# A nanobody against a DUF6894 domain

How does a protein grip a surface where acidic side chains surround greasy ones? Burying hydrocarbon is favorable, but stripping water from a carboxylate has a cost. That is the problem posed by this site on the DUF6894 domain-containing protein of Methylobacterium oxalidis.

Target: MARYFFDVHETHTSIIDDEGVDCPEASDVSEEVLRALCEIAADNPARYLDQKLRIIVRDEDEAVVLTASLGLTVAWHSEGAATKAA

Starting nanobody: EVQLQASGGGFVQPGGSLRLSCAASGYTLGDYNMGWFRQAPGKEREFVSAIDVYLFGKTYYADSVKGRFTISRDNSKNTVYLQMNSLRAEDTATYYCAPVSWEEIRTQRALNDYWGQGTQVTVSS

Here is the predicted structure of the unmutated complex.
């Protein structure tokens, strides 16, 4: 079991984790981070339509061990506005 | 809406400790971000603490209680706890547990309207 710190970053605000969490399986950290990113975005979708949400994971030595982000790219398909899908 | 019942309050001297419990019937608390809120007479409810479903149960605390209170969850007992240490007169309030939104965690504000029964904590010499 190892202790990790989960900092949540938005474009203009951040929530720094100064407590940390004991993680039973280090291999599960990325899946937990994905679930948290998805839940945060789903809780207030309007807030995350035009900004990325990031989680930075630090270990007990303050080294960054994982960075993950979630962002939505939207392209409305009408005259004069198109995004290439490929 | 979920009916949540906080218990474990009481009368305690400053510097003392109490442990609050949160239970819900027919509702799996481990599936929700859960939080503690409090309201003193004549004041607005304020955020106290939260425990996340994800990130291995990451915890969050209001600045006024950080270092003194510990939130925890026991999924086998379907119960959320608040361990309150080094209690102060300012901690006197009715305490409530409720599901918490990320917006409430991020802003440290009480934003939802749903509250079950609370438990009174009175800290006085």
């Amino acid at each position: 079991m190892a202790r990790y710190f989960f900092d949540v970053h938005e474009t203009h605000t951040s929530i720094i984790d100064d407590e940390g969490v004991d993680c039973p399986e280090a291999s599960d950290v990325s899946e937990e981070v994905l679930r948290a990113l998805c839940e945060i975005a789903a809780d207030n979708p309007a807030r995350y339509l035009d900004q990325k949400l990031r989680i930075i994971v630090r270990d007990e030595d303050e080294a960054v061990v994982l960075t993950a982000s979630l962002g939505l790219t939207v392209a409305w398909h009408s005259e004069g506005a198109a995004t290439k899908a490929a | 809406e979920v009916q949540l019942q906080a218990s474990g309050g009481g009368f305690v001297q400053p510097g003392g400790s109490l442990r609050l419990s949160c239970a819900a019937s027919g509702y799996t608390l481990g599936d929700y971000n859960m939080g503690w809120f409090r309201q003193a007479p004549g004041k607005e409810r304020e955020f106290v603490s939260a425990i996340d479903v994800y990130l291995f149960g990451k915890t969050y605390y209001a600045d006024s209680v950080k270092g003194r209170f510990t939130i925890s969850r026991d999924n086998s007992k379907n119960t959320v706890y608040l361990q309150m240490n080094s209690l102060r007169a300012e901690d006197t309030a009715t305490y409530y547990c409720a599901p918490v939104s990320w917006e409430e965690i991020r802003t440290q504000r009480a934003l939802n309207d749903y509250w079950g029964q609370g438990t009174q904590v009175t800290v006085s010499s």

All structures and outcomes here come from computation, not experiment. Numbering runs sequentially along each chain, without an antibody scheme. Each round alters the baseline, the best design so far.

## CDR2 and the neighboring loops

Problem 1. How does L55F+S101G compare with the starting design?

Solution. It is predicted to outperform it, and becomes the baseline. In CDR2, L55 lies against the target's F6, V33 and A36. F55 keeps F6 and A36 and reaches V8 and I55, giving up V33 and a backbone hydrogen bond to E32. The binder's Y54 gains a hydrogen bond to the target's D43, which CDR3 position 101 only grazes. The larger ring plausibly fills a hydrophobic hollow, though the two changes share the credit.

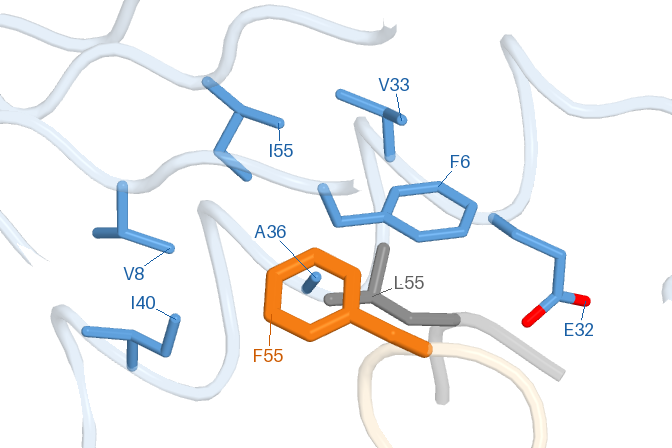
L55F near the target's F6, V8, A36 and I55, with the old side chain gray, the new one orange and target residues blue. The close-ups each come from a single predicted structure, whose polar contacts are dashed; the description keeps to bonds found in a majority of the models.

Problem 2. Does G30S+V53R+N112S push predicted affinity up or down?

Solution. Down. V53 hardly reaches the target's E39, whereas R53 forms a salt bridge with it. Binder positions 30 and 112 make no lasting contact before or after, so the contacts leave the loss unexplained.

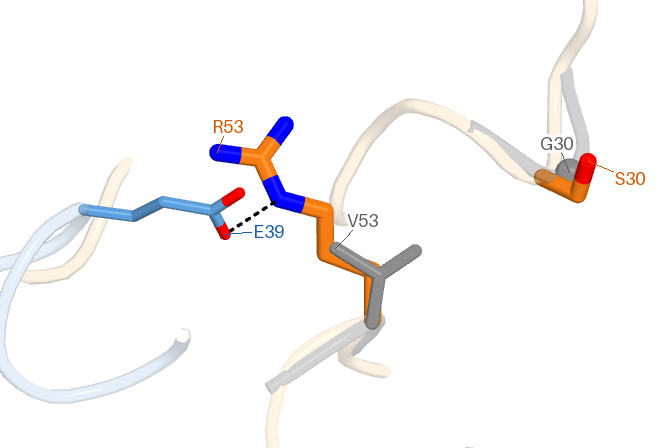
V53R and G30S, with the target's E39.

Problem 3. Only changes that improve predicted binding are kept. Does F56Y+G101L+R106K qualify?

Solution. No, predicted binding falls sharply, and no reliable pose emerges. In the baseline, F56 rests on the target's F6, C23, P24, S27 and E32, while R106 in CDR3 lies against I15 and R47. Without a pose, we cannot assign blame.

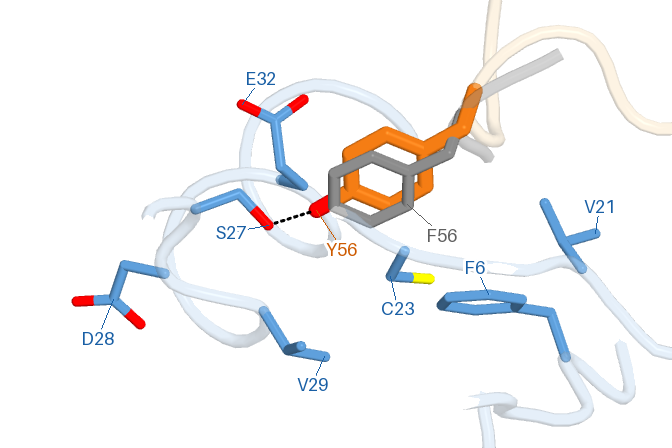
F56Y near the target's F6, V21, C23 and E32.

Problem 4. Is Y54K+G101E+R106S an improvement or a liability?

Solution. It is a large predicted liability. K54 keeps tyrosine's contacts with the target's A36, E39 and I40 but loses the hydrogen bond to D43. E101 brings a negative charge near that aspartate, and S106 is too short to pack on the target's I15 and R47. Each could contribute.

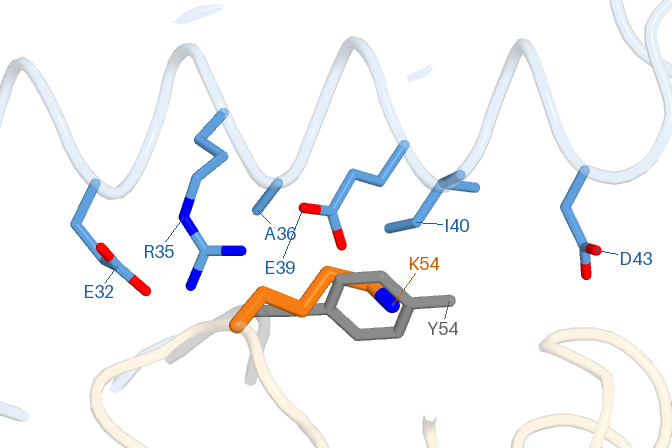
Y54K beside the target's A36, E39, I40 and D43.

Problem 5. Would V53R+Q108G disrupt binding?

Solution. Yes, modelled binding weakens. R53 again pairs with the target's E39, but also approaches the like-charged R35, and the binder's Y54 loses its packing on E39. Position 108 has no steady contact either way. A new salt bridge evidently does not guarantee a net gain.

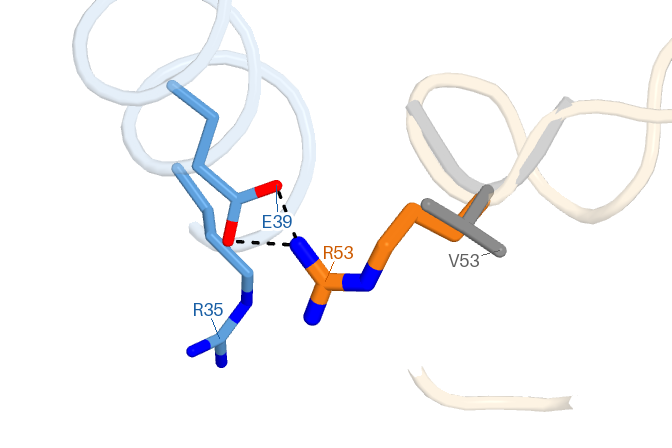
V53R with the target's R35 and E39.

## The stretch from 54 to 59

Problem 6. How does Y54V+F56N+K58S fare against the baseline?

Solution. It is predicted to fall far short, with no dependable pose. Two rings give way to small side chains, and serine cannot reproduce K58's salt bridge to the target's D17. Losing so much packing and charge pairing at once is a likely cause.

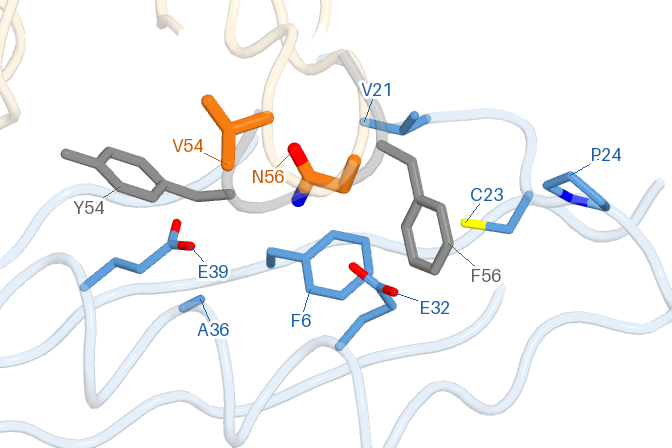
Y54V and F56N laid onto the baseline's pose, near the target's F6, C23, A36 and E39.

Problem 7. Which way does F55L+F56V+W102L move affinity?

Solution. Far down, by prediction, and the pose is uncertain. W102 in CDR3 normally covers the target's V8, I15 and I40. All three replacements remain hydrophobic but are smaller, suggesting that size and shape matter as well as greasiness.

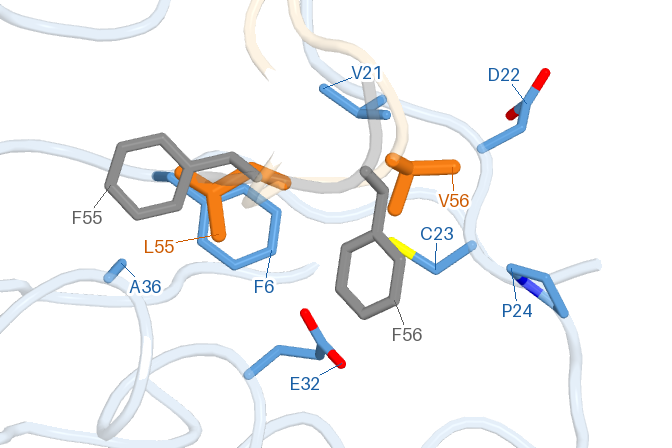
F55L and F56V laid onto the baseline's pose, near the target's F6, C23, P24 and A36.

Problem 8. Does Y54I+F55G+T59S earn a place in the design?

Solution. No, computed binding drops steeply, without a trustworthy pose. T59 merely brushes the target's E19, so suspicion falls on the lost rings. Glycine leaves no side chain to fill the hollow by the target's F6 and V8.

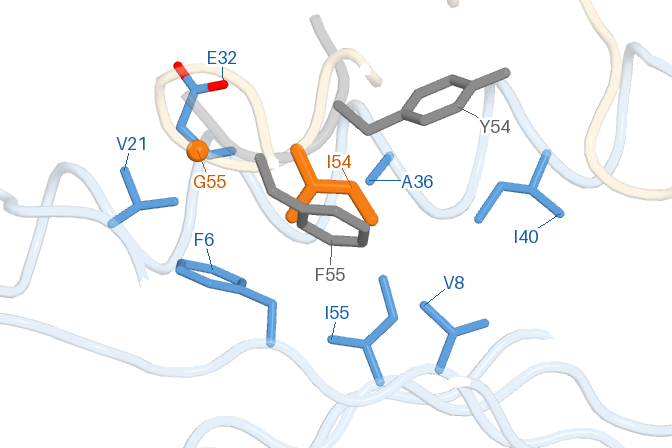
Y54I and F55G near the target's F6, V8, A36 and I40.

Problem 9. Does Y54V+K58N help or hurt?

Solution. It is predicted to hurt badly. V54 still touches the target's A36 and E39 but loses I40 and the hydrogen bond to D43. N58 trades lysine's salt bridge with D17 for a hydrogen bond and no longer packs on the target's V21. Shorter, neutral side chains seem unable to do the same work.

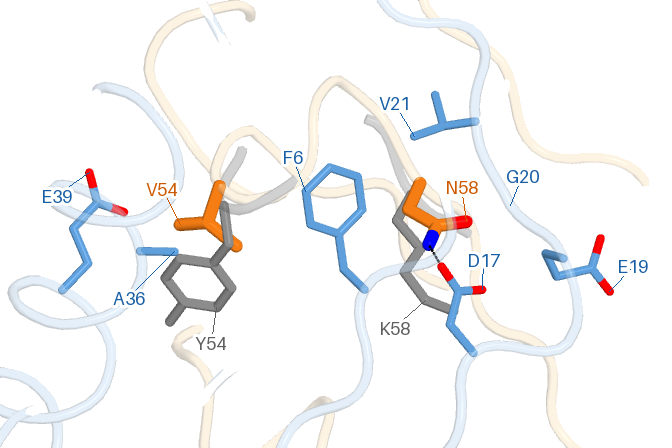
Y54V and K58N with the target's D17, V21, A36 and E39.

Problem 10. Would Y54D+F55L+K58L disturb binding?

Solution. Yes, severely in the prediction, which finds no convincing pose. Aspartate would sit by the target's acidic E39 and D43, while L58 offers D17 no positive partner. Poorer charge matching probably compounds the loss of two rings.

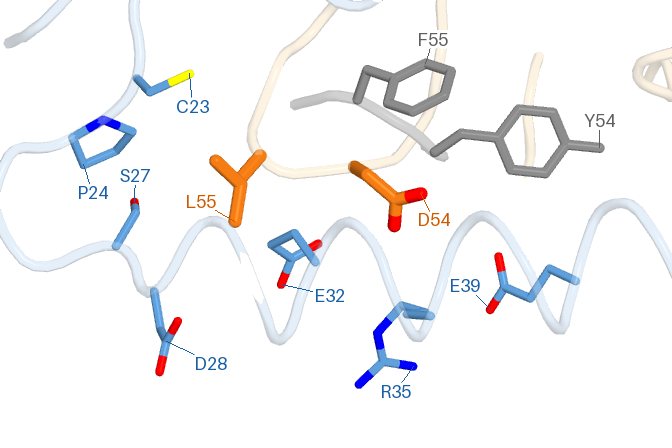
Y54D and F55L laid onto the baseline's pose, near the target's E32, R35 and E39.

## CDR2 alongside CDR3

Problem 11. How does F56Y+G101R+R106G measure up?

Solution. It is expected to underperform the baseline. Y56 exchanges the target's F6 for V21. R101 gains packing on the target's D43 and N44, but G106 abandons I15 and R47. The lost hydrophobic contacts may outweigh the additions.

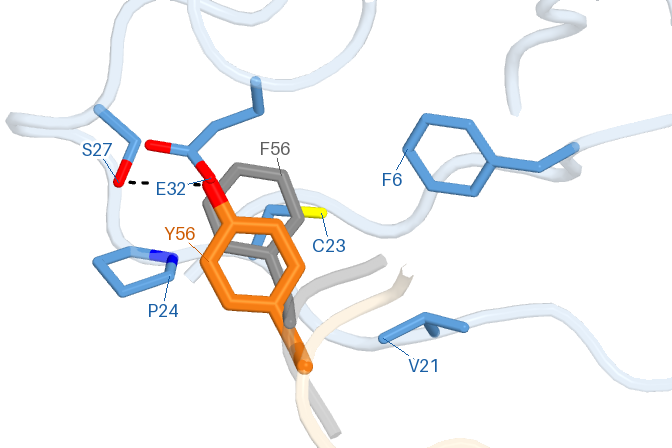
F56Y among the target's F6, V21, C23 and P24.

Problem 12. Does Y54H+F55Y raise affinity or lower it?

Solution. It lowers predicted affinity. H54 only skims the target helix that tyrosine packs against. Y55 retains the target's F6 and A36 but loses V8 and I55, perhaps because its hydroxyl suits that nonpolar hollow poorly.

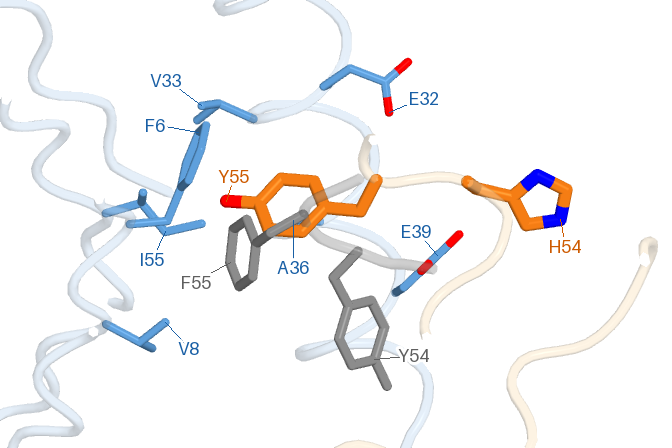
F55Y and Y54H near the target's F6, V8, A36, E39 and I55.

Problem 13. Is K58R+W102Y worth keeping?

Solution. No, predicted binding declines. R58 preserves the salt bridge to the target's D17 and adds a hydrogen bond to the backbone of F6. Y102 holds the target's I15 and I40 but loses V8 and the backbone hydrogen bond to D43. The smaller ring is the likelier culprit, though it is not tested alone.

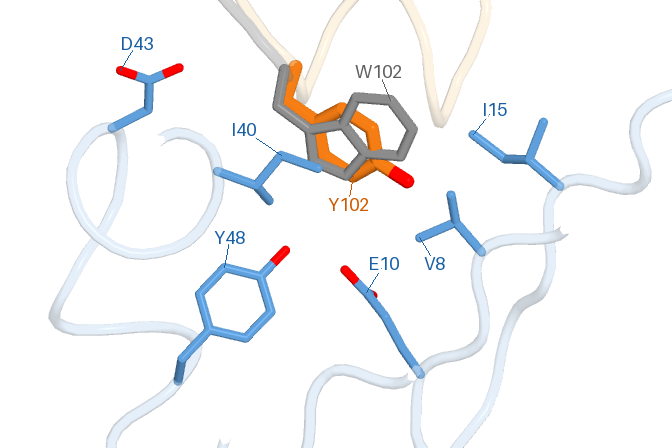
W102Y with the target's V8, I15, I40 and D43.

Problem 14. Is Y54R+W102R+E103R an asset or a liability?

Solution. It is a major predicted liability, and the pose shifts. R54 and R102 both pair with the target's E39, giving up the rings' packing on I40. E103 forms a salt bridge with the target's R47, whereas R103 faces it as a like charge while pairing with E10. The new ion pairs apparently cannot repay what is lost.

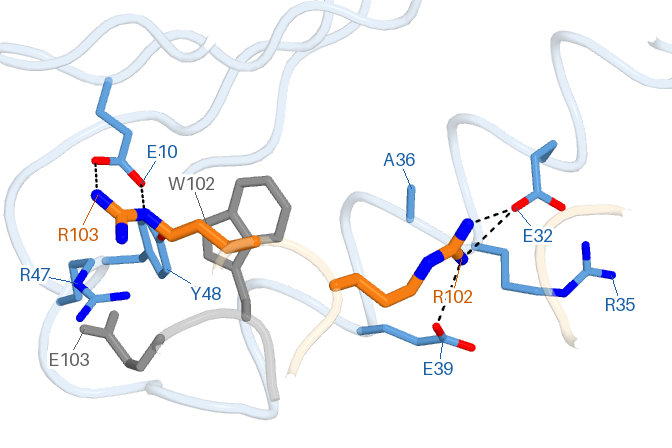
W102R and E103R near the target's E10, A36, E39 and R47.

## The loops facing the target helix

Problem 15. Would D31T+D52V+V53R disrupt binding?

Solution. No, it greatly enhances predicted binding and becomes the baseline. R53 bridges to the target's E39, which also gains a hydrogen bond from the binder's N33. F55 regains the backbone hydrogen bond to the target's E32, and Y54 adds packing on R35 while losing its bond to D43.

Why the contrast with rounds 2 and 5, which also contain V53R? Positions 31 and 52 make no steady target contact before or after, but two negative charges disappear, and D52 lies near the target's E39 in the starting design. Removing them may ease repulsion and free R53 to pair productively. This is inference, since neither change is isolated.

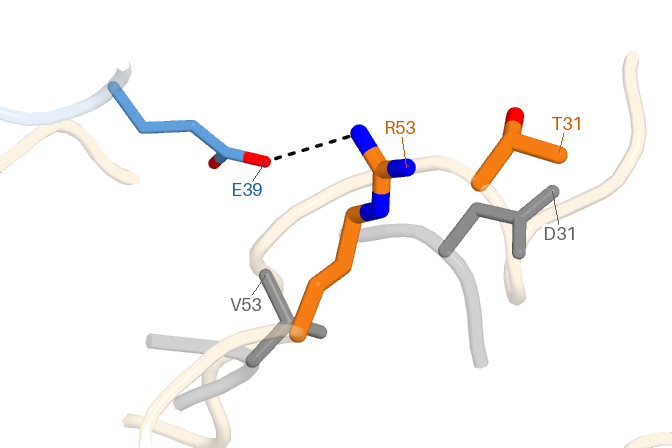
V53R and D31T, with the target's E39.

Problem 16. How does Y54H+F55I compare with the new baseline?

Solution. It probably binds less well, according to the model. H54 loses the target's I40. The binder's I55 keeps the target's F6 and A36 but no longer reaches V8, V33 or I55. New polar contacts from the binder's K58 and T59 to the target's E19 do not appear to compensate.

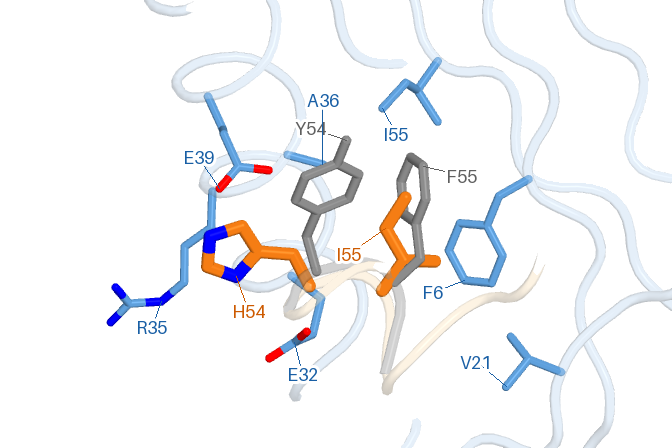
F55I and Y54H near the target's F6, A36, E39 and I55.

## What this target wants

The best design comes from round 15 and carries D31T+D52V+V53R+L55F+S101G. It has a confidently modelled interface and is predicted to bind far better than the start.

Final nanobody: EVQLQASGGGFVQPGGSLRLSCAASGYTLGTYNMGWFRQAPGKEREFVSAIVRYFFGKTYYADSVKGRFTISRDNSKNTVYLQMNSLRAEDTATYYCAPVGWEEIRTQRALNDYWGQGTQVTVSS

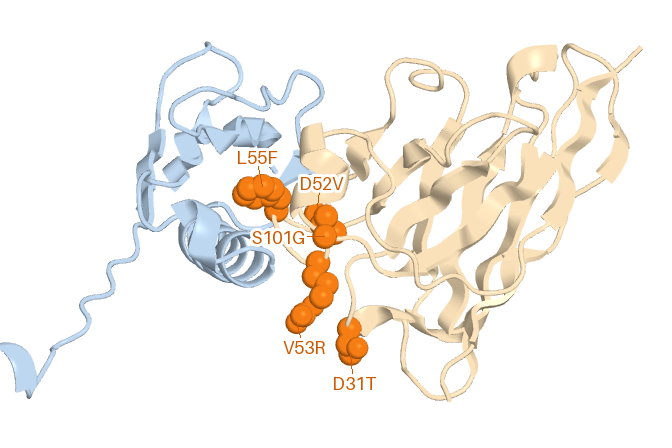
The final complex, with the target pale blue, the binder pale orange and side chains that differ from the start as orange spheres.

The predictions favor an aromatic core. Y54 lies along the target helix from R35 to I40, F55 fills the hollow around F6, V8 and I55, F56 covers F6, C23 and P24, and W102 spans V8, I15 and I40.

Around that core, they favor matched charges: the binder's R53, K58, K66 and E103 pair with the target's E39, D17, D18 and R47, respectively. R53 is part of a gain only alongside neutral residues at 31 and 52. Glycine at 101 and arginine at 106 remain in the best design, though neither is tested alone.

The predictions discourage shrinking the rings, adding hydroxyls at 55 or 56, removing the positive charge at 58, and trading hydrophobic packing for extra salt bridges. Because every round combines changes, these preferences are firmer as a pattern than at any single position.